The target is a DUF1934 domain-containing protein from Bacillota.

Target sequence: MKTKIQLIDKISNQVIYEGKALIESDLSKEKLVFQDEERTYVWKVFEKGLIIETISEANVHLTLRQDHSTQGHIRTDFGQIDLQCRTTLYKIDKNYVEVVYELLQGKDSQNFHFILYKMNEEELHEIH

Starting minibinder sequence: SNMTIEEAKEAIEEAKEAYKKIDKLIKSTTKEERKGFKPEVTAILKRLQGGLAEVINDEKFKDLRKEAEDINYKLNKPYVKLVYYDR

Here is the predicted structure of the unmutated complex.
Amino acid sequence: MKTKIQLIDKISNQVIYEGKALIESDLSKEKLVFQDEERTYVWKVFEKGLIIETISEANVHLTLRQDHSTQGHIRTDFGQIDLQCRTTLYKIDKNYVEVVYELLQGKDSQNFHFILYKMNEEELHEIH
Amino acid sequence: SNMTIEEAKEAIEEAKEAYKKIDKLIKSTTKEERKGFKPEVTAILKRLQGGLAEVINDEKFKDLRKEAEDINYKLNKPYVKLVYYDR
């Protein structure tokens, strides 16, 4: 099934993706697949957590669970970097996914805040 | 690989020198400034890490392997910074 999504980076307050996504659902999760000219994104949305995969020159896998320390990695043709993930907010609703997390790579860290909105086919003509 | 032992040693030393320059460059610039040199620096990193992979994966160079692995790991950090974190 395809639907329109909007992915917002709340730290920069910019829409970083707007377009169609393939949605696959089962009893335990919703999987969203979308791509831009550089990357394919796979979001696996569970009730209590989120798996983010990015497929490009840097292949990223993140497991994000609110109030848990989880693991992630980034793999390139030249090796893998292991990450610790710390998620401070994970909130979902019918057409909404919000996540706030930190990726730690040794002594370095970076913060992320994303909101993903889903739209049905009837709403695709109202993109602002 | 047709790479000689001396070429492998040179590749390792070139990678170490490049790491010092690239690490300094990244630490002294903003994300916006890095957009200007991202294509050139990522191409350099790919070439250096490709050469190191030849050293790492060939039994002829097993005595150099740990040194090549160590610098390859260091180079992968600025590479991921430029291609993933800076996006």
């Amino acid at each position: 099934m395809k639907t329109k999504i909007q992915l917002i980076d709340k730290i920069s307050n910019q829409v970083i993706y707007e377009g169609k996504a393939l949605i696959e659902s089962d009893l335990s999760k919703e999987k969203l697949v979308f791509q831009d000219e550089e990357r394919t994104y796979v979001w696996k949305v569970f009730e209590k957590g989120l798996i983010i995969e990015t497929i490009s020159e840097a292949n990223v896998h993140l497991t994000l669970r609110q109030d848990h320390s989880t693991q992630g990695h980034i793999r390139t043709d030249f090796g893998q970097i292991d990450l610790q993930c710390r998620t401070t907010l994970y909130k979902i609703d019918k057409n909404y996914v919000e996540v706030v997390y930190e990726l730690l790579q040794g002594k370095d860290s970076q913060n992320f805040h994303f909101i993903l909105y889903k739209m049905n086919e009837e709403e695709l003509h109202e993109i602002h | 690989s047709n790479m000689t032992i001396e070429e492998a040693k040179e590749a390792i030393e070139e990678a170490k020198e490049a790491y010092k320059k690239i690490d300094k460059l990244i630490k002294s610039t903003t994300k916006e400034e890095r957009k200007g040199f991202k294509p050139e620096v990522t191409a350099i990193l790919k070439r250096l890490q490709g050469g190191l992979a030849e050293v790492i994966n060939d039994e002829k160079f097993k005595d150099l392997r740990k040194e090549a692995e160590d610098i390859n790991y260091k180079l992968n950090k600025p590479y991921v910074k430029l291609v993933y974190y800076d996006r």

All structures and binding effects here are computed rather than measured, and may be mistaken.

## Round 1: G50S

The binder mutation G50S seems to leave predicted affinity intact. Glycine and serine at this helix 2 position both merely graze target F78, so the added hydroxyl appears to contribute little. The starting design remains the parent sequence.

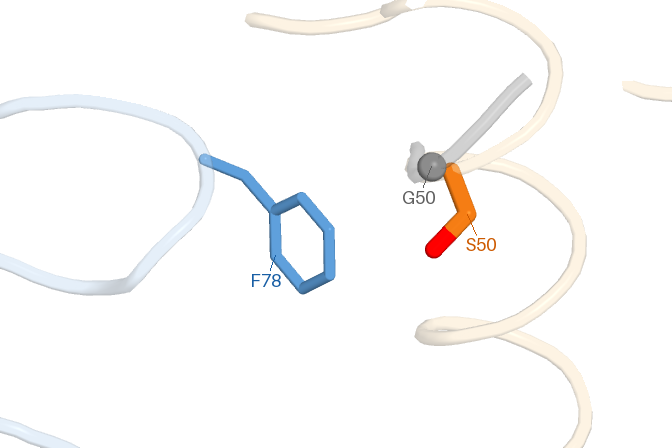
G50S beside target F78, with the old residue in gray, the new side chain in orange and the target in blue. Throughout, dashed lines are the polar contacts of just the one model drawn; only those that persist from model to model count as bonds in the text.

## Round 2: K81Y and Y85Q

Together, K81Y and Y85Q are predicted to be detrimental to binding, relative to the parent sequence. In the parent's helix 3, K81 only brushes target Q110, while Y85 lies against target I74, Q110 and F112. The variant cannot be placed reliably on the target. Losing that aromatic packing is a plausible cause, though neither mutation is isolated. Both are dropped.

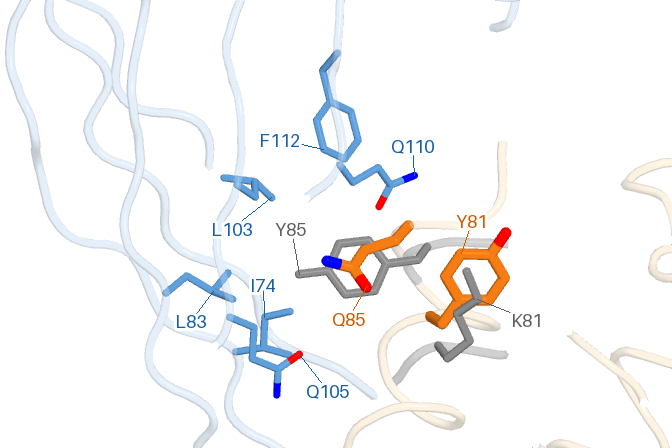
K81Y and Y85Q near target I74, Q110 and F112.

## Round 3: Y79N and R87Y

In the computation, Y79N with R87Y weakens binding. Binder Y79 hydrogen-bonds to target E57 and rests on target T76, while the terminal R87 meets the like-charged target R39. Asparagine may be too short to stand in for the ring, but the variant's binding mode is too uncertain to tell. The parent sequence stands.

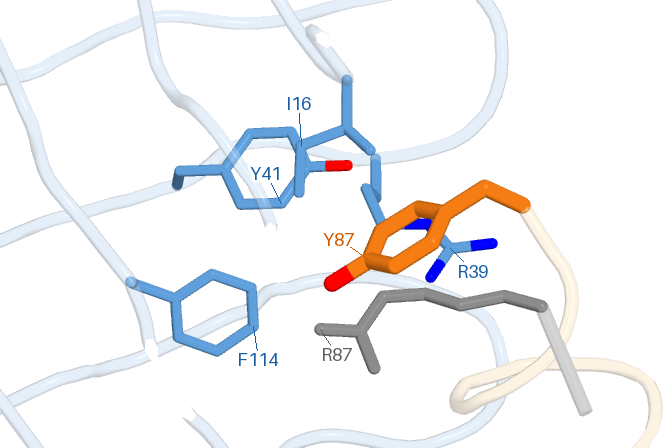
R87Y near target R39, Y41 and F114.

## Round 4: Y73H

Were the binder to take on Y73H, the expected result would be essentially no change in binding. A glancing contact with target Q80 disappears, as does the packing of binder K46 against target F78. Neither seems to matter much, and the parent keeps Y73.

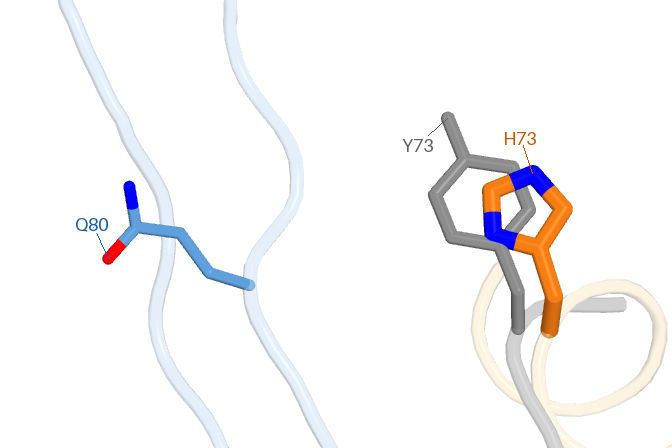
Y73H beside target Q80.

## Round 5: Y73H and N76S

Swapped into the parent sequence, Y73H and N76S impair modelled binding. Since Y73H alone is neutral, suspicion falls on N76S. Serine still touches target I81 but gives up asparagine's hydrogen bond to target T76 with nothing in return. Binder Y85 also loses contact with target I74. The pair is discarded.

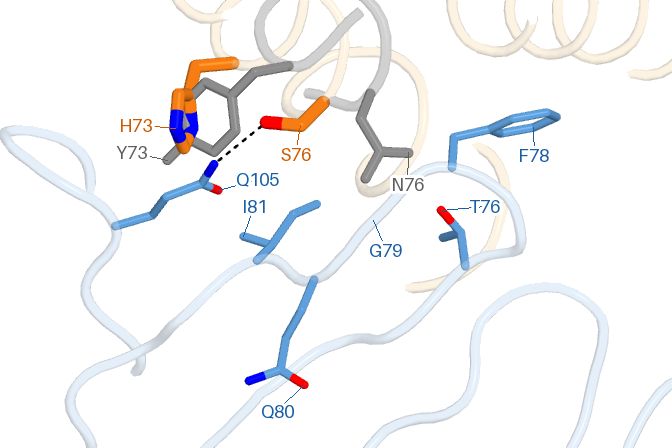
Y73H and N76S near target T76, Q80 and I81.

## Round 6: K77T

It seems that K77T, placed in the parent sequence, is unfavorable to predicted binding. The lysine forms a salt bridge with target D108, whereas the short, neutral threonine only skims target I81 and Q105. The lost charge pair probably explains the cost, and K77 stays.

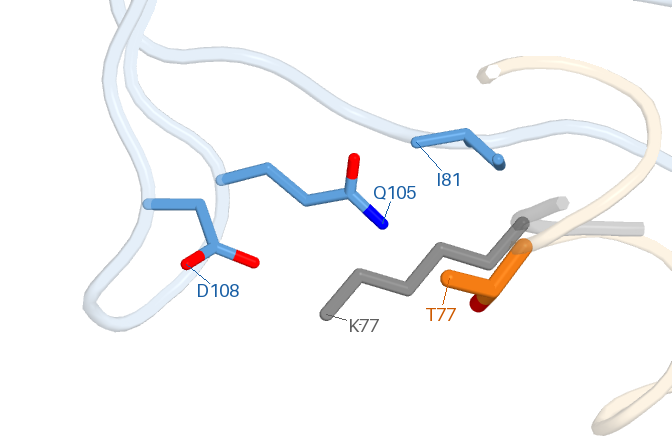
K77T with target I81, Q105 and D108.

## Round 7: Y85A and R87Y

Combining Y85A and R87Y seems to diminish predicted affinity sharply. No dependable pose emerges, but alanine's methyl group could hardly span target I74, Q110 and F112 as tyrosine does. Replacing the arginine beside target R39 may also contribute. Neither mutation is kept.

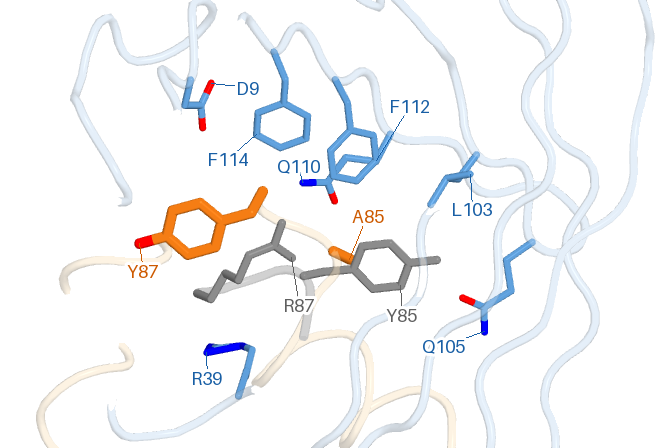
Y85A and R87Y, laid onto the parent's pose, near target R39, Q110 and F112.

## Round 8: Q49M and G50S

Relative to the parent sequence, Q49M with G50S is predicted to be beneficial for binding. The contacts look much as before: binder residue 49 leans on target F78, and residue 50 just reaches it. Because G50S alone is neutral, methionine is the likelier source of the gain, its flexible, nonpolar side chain presumably suiting a phenyl ring better than a polar amide does. Both mutations enter the parent sequence.

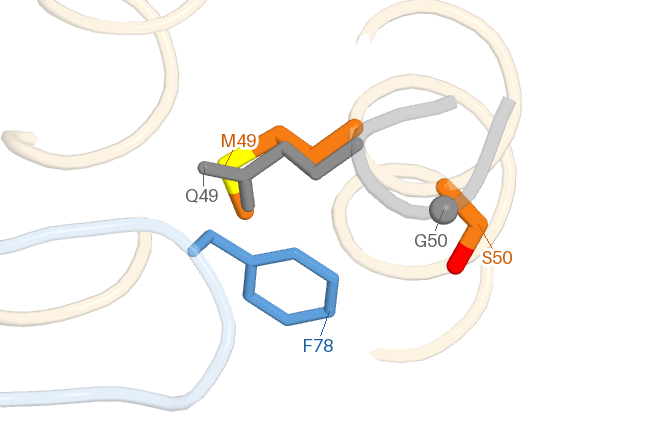
Q49M and G50S beside target F78.

## Round 9: V83E and Y85V

In the computation, V83E with Y85V greatly weakens binding. Binder E83 gains a backbone hydrogen bond with target R39, and binder Y73, K77 and Y79 pick up contacts too. However, V85 reaches only target Q110, losing I74 and F112. The new contacts apparently cannot offset the lost hydrophobic packing, a new negative charge near target E57, or both. The parent is unchanged.

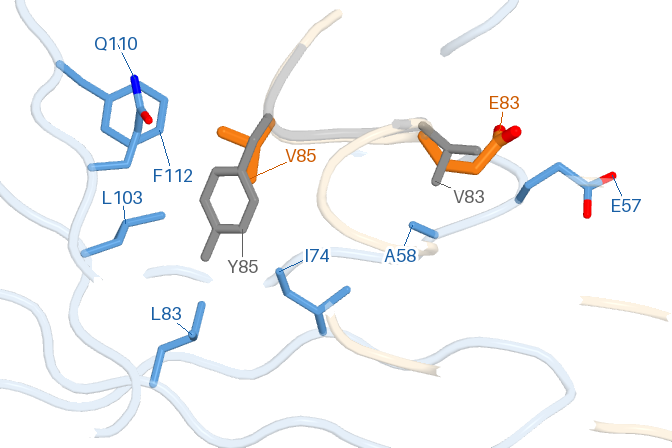
V83E and Y85V near target E57, I74, Q110 and F112.

## Round 10: V83K

Were the binder to take on V83K, the predicted result would be weaker binding. Valine lightly touches target R39, E57 and A58. Lysine adds a backbone hydrogen bond with R39, and both packing and a salt bridge with E57. These contacts do not explain the decline, although the cost of stripping water from a charged group might. V83 is retained.

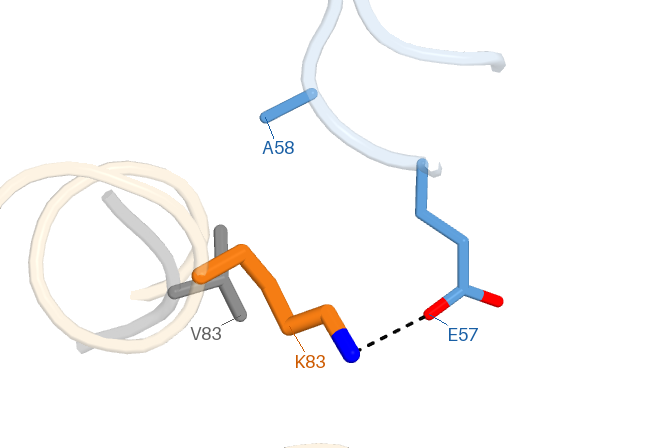
V83K beside target E57 and A58.

## Round 11: R87N

Swapped into the parent sequence, R87N does not appreciably alter modelled binding. Both side chains lie against target R39, and removing the positive charge brings no evident benefit, perhaps because a chain end adjusts easily. The parent keeps R87.

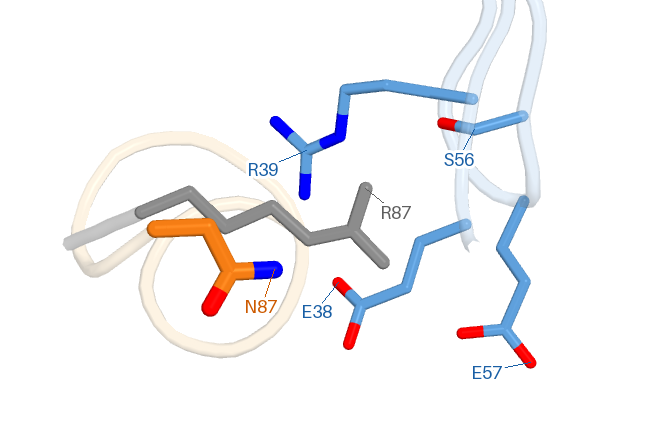
R87N near target E38, R39 and E57.

## Round 12: S50F and Y85T

It seems that S50F and Y85T together are strongly unfavorable to predicted binding. Binder F50 now presses on target F78, while T85 hydrogen-bonds to target Q110 and retains F112 but not I74. The binder also shifts. Despite new contacts elsewhere, its N72 and N76 lose their hydrogen bonds, and its Y84 leaves target I74. Added bulk at 50 or reduced bulk at 85 could be responsible, and both mutations are set aside.

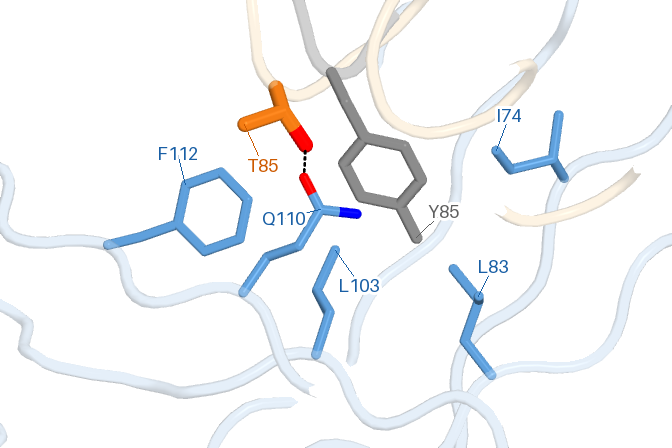
Y85T near target I74, Q110 and F112.

## Round 13: K77Y and Y84F

Pairing K77Y with Y84F seems to diminish computed affinity. Binder F84 preserves the packing against target V60 and I74 and adds L103. Binder Y77 meets target Q105 but trades the salt bridge with target D108 for a hydrogen bond. As with K77T, the missing charge may matter, though the lost hydroxyl at 84 cannot be excluded. Neither is adopted.

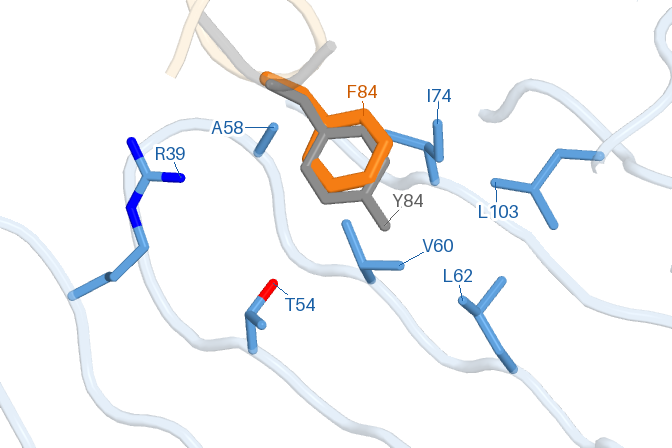
Y84F among target V60, I74 and L103.

## Round 14: S50A and K81E

S50A with K81E is expected to be detrimental to binding, relative to the parent sequence. Alanine stays at the edge of target F78, and glutamate gains a hydrogen bond to target Q110. Nothing in these contacts accounts for the loss, and the parent stands.

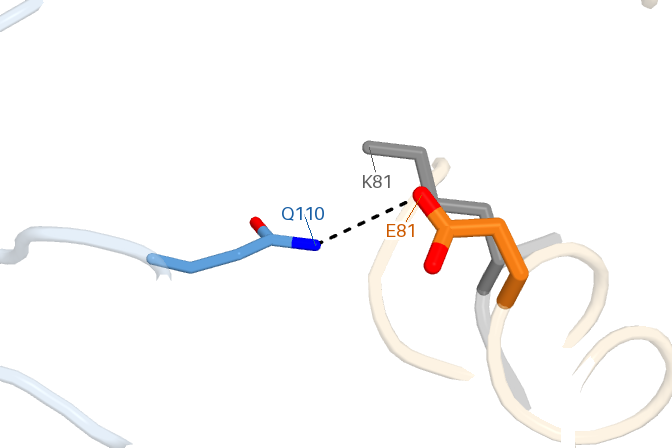
K81E beside target Q110.

## Round 15: A53V and Y79F

In the computation, A53V with Y79F strengthens binding. Binder A53 has no persistent target contact, whereas valine reaches target F78. Binder F79 covers target T76 and F78 as tyrosine does in this parent, where the hydroxyl lacks a steady hydrogen bond to the target. Extra nonpolar contact, removal of an idle polar group, or both may help. Although binder Y85 slips off target I74, both mutations join the parent sequence.

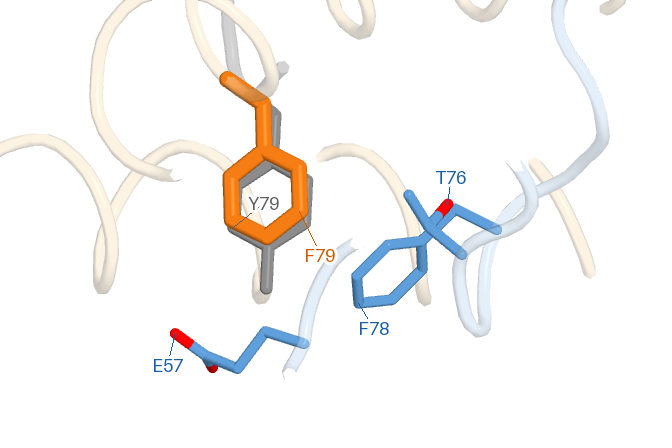
Y79F with target E57, T76 and F78.

## Round 16: N76L

Were the binder to take on N76L, the predicted result would be improved binding. Asparagine hydrogen-bonds to target T76 and touches I81, while leucine nestles against target T76, F78, G79 and I81. Serine and leucine both forfeit the hydrogen bond, but only leucine offers broader packing, which likely explains their opposite outcomes. N76L is carried forward.

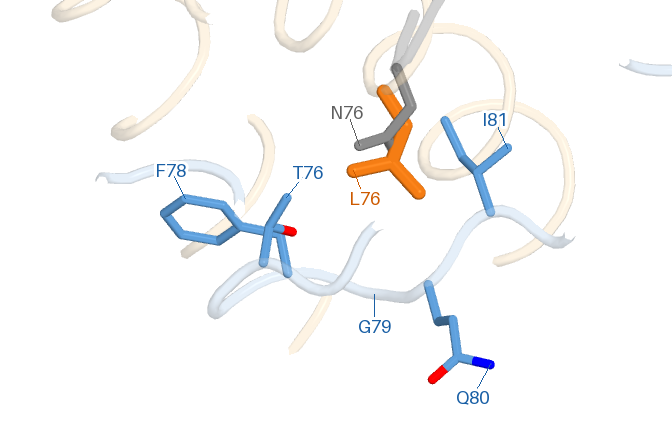
N76L against target T76, F78, G79 and I81.

## The final design

The best design carries Q49M, G50S, A53V, N76L and Y79F. It has a confidently modelled interface and is predicted to bind far better than the start.

Final sequence: SNMTIEEAKEAIEEAKEAYKKIDKLIKSTTKEERKGFKPEVTAILKRLMSGLVEVINDEKFKDLRKEAEDINYKLLKPFVKLVYYDR

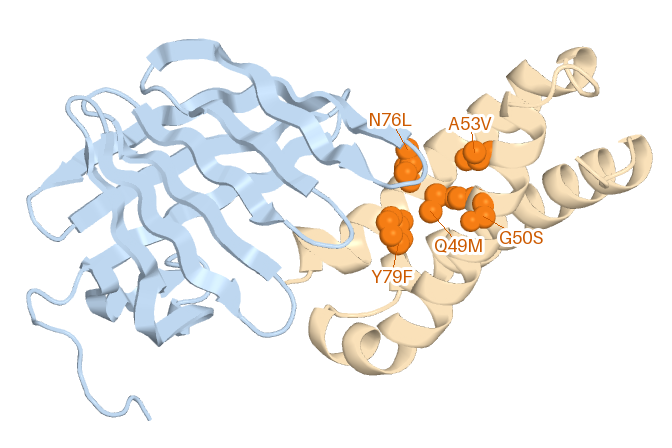
The final complex, with the target in pale blue, the binder in pale orange and the mutated side chains as orange spheres.

The predictions favor nonpolar side chains around target T76, F78 and I81. Leucine at binder position 76 has the most direct support, followed by methionine at 49. V53 and F79 are supported only as a pair, and V53 is not a steady contact in the final model.

Along helix 3, binder V80, Y84 and Y85 cover target V60, I74, I81 and F112. A large aromatic at 85 appears valuable, since every smaller replacement fares worse, though always alongside another mutation. The predictions also favor a positive charge at binder 77, facing target D108. The salt bridge from binder K46 to target E57 and the hydrogen bond from binder N72 to the target F78 backbone persist, but neither is tested directly.

Binder positions 50, 73 and 87 tolerate serine, histidine and asparagine, respectively. The changes to avoid, on these predictions, are shrinking 76 or 85, neutralizing 77 and putting a charge at 83, even when the replacement brings new polar contacts.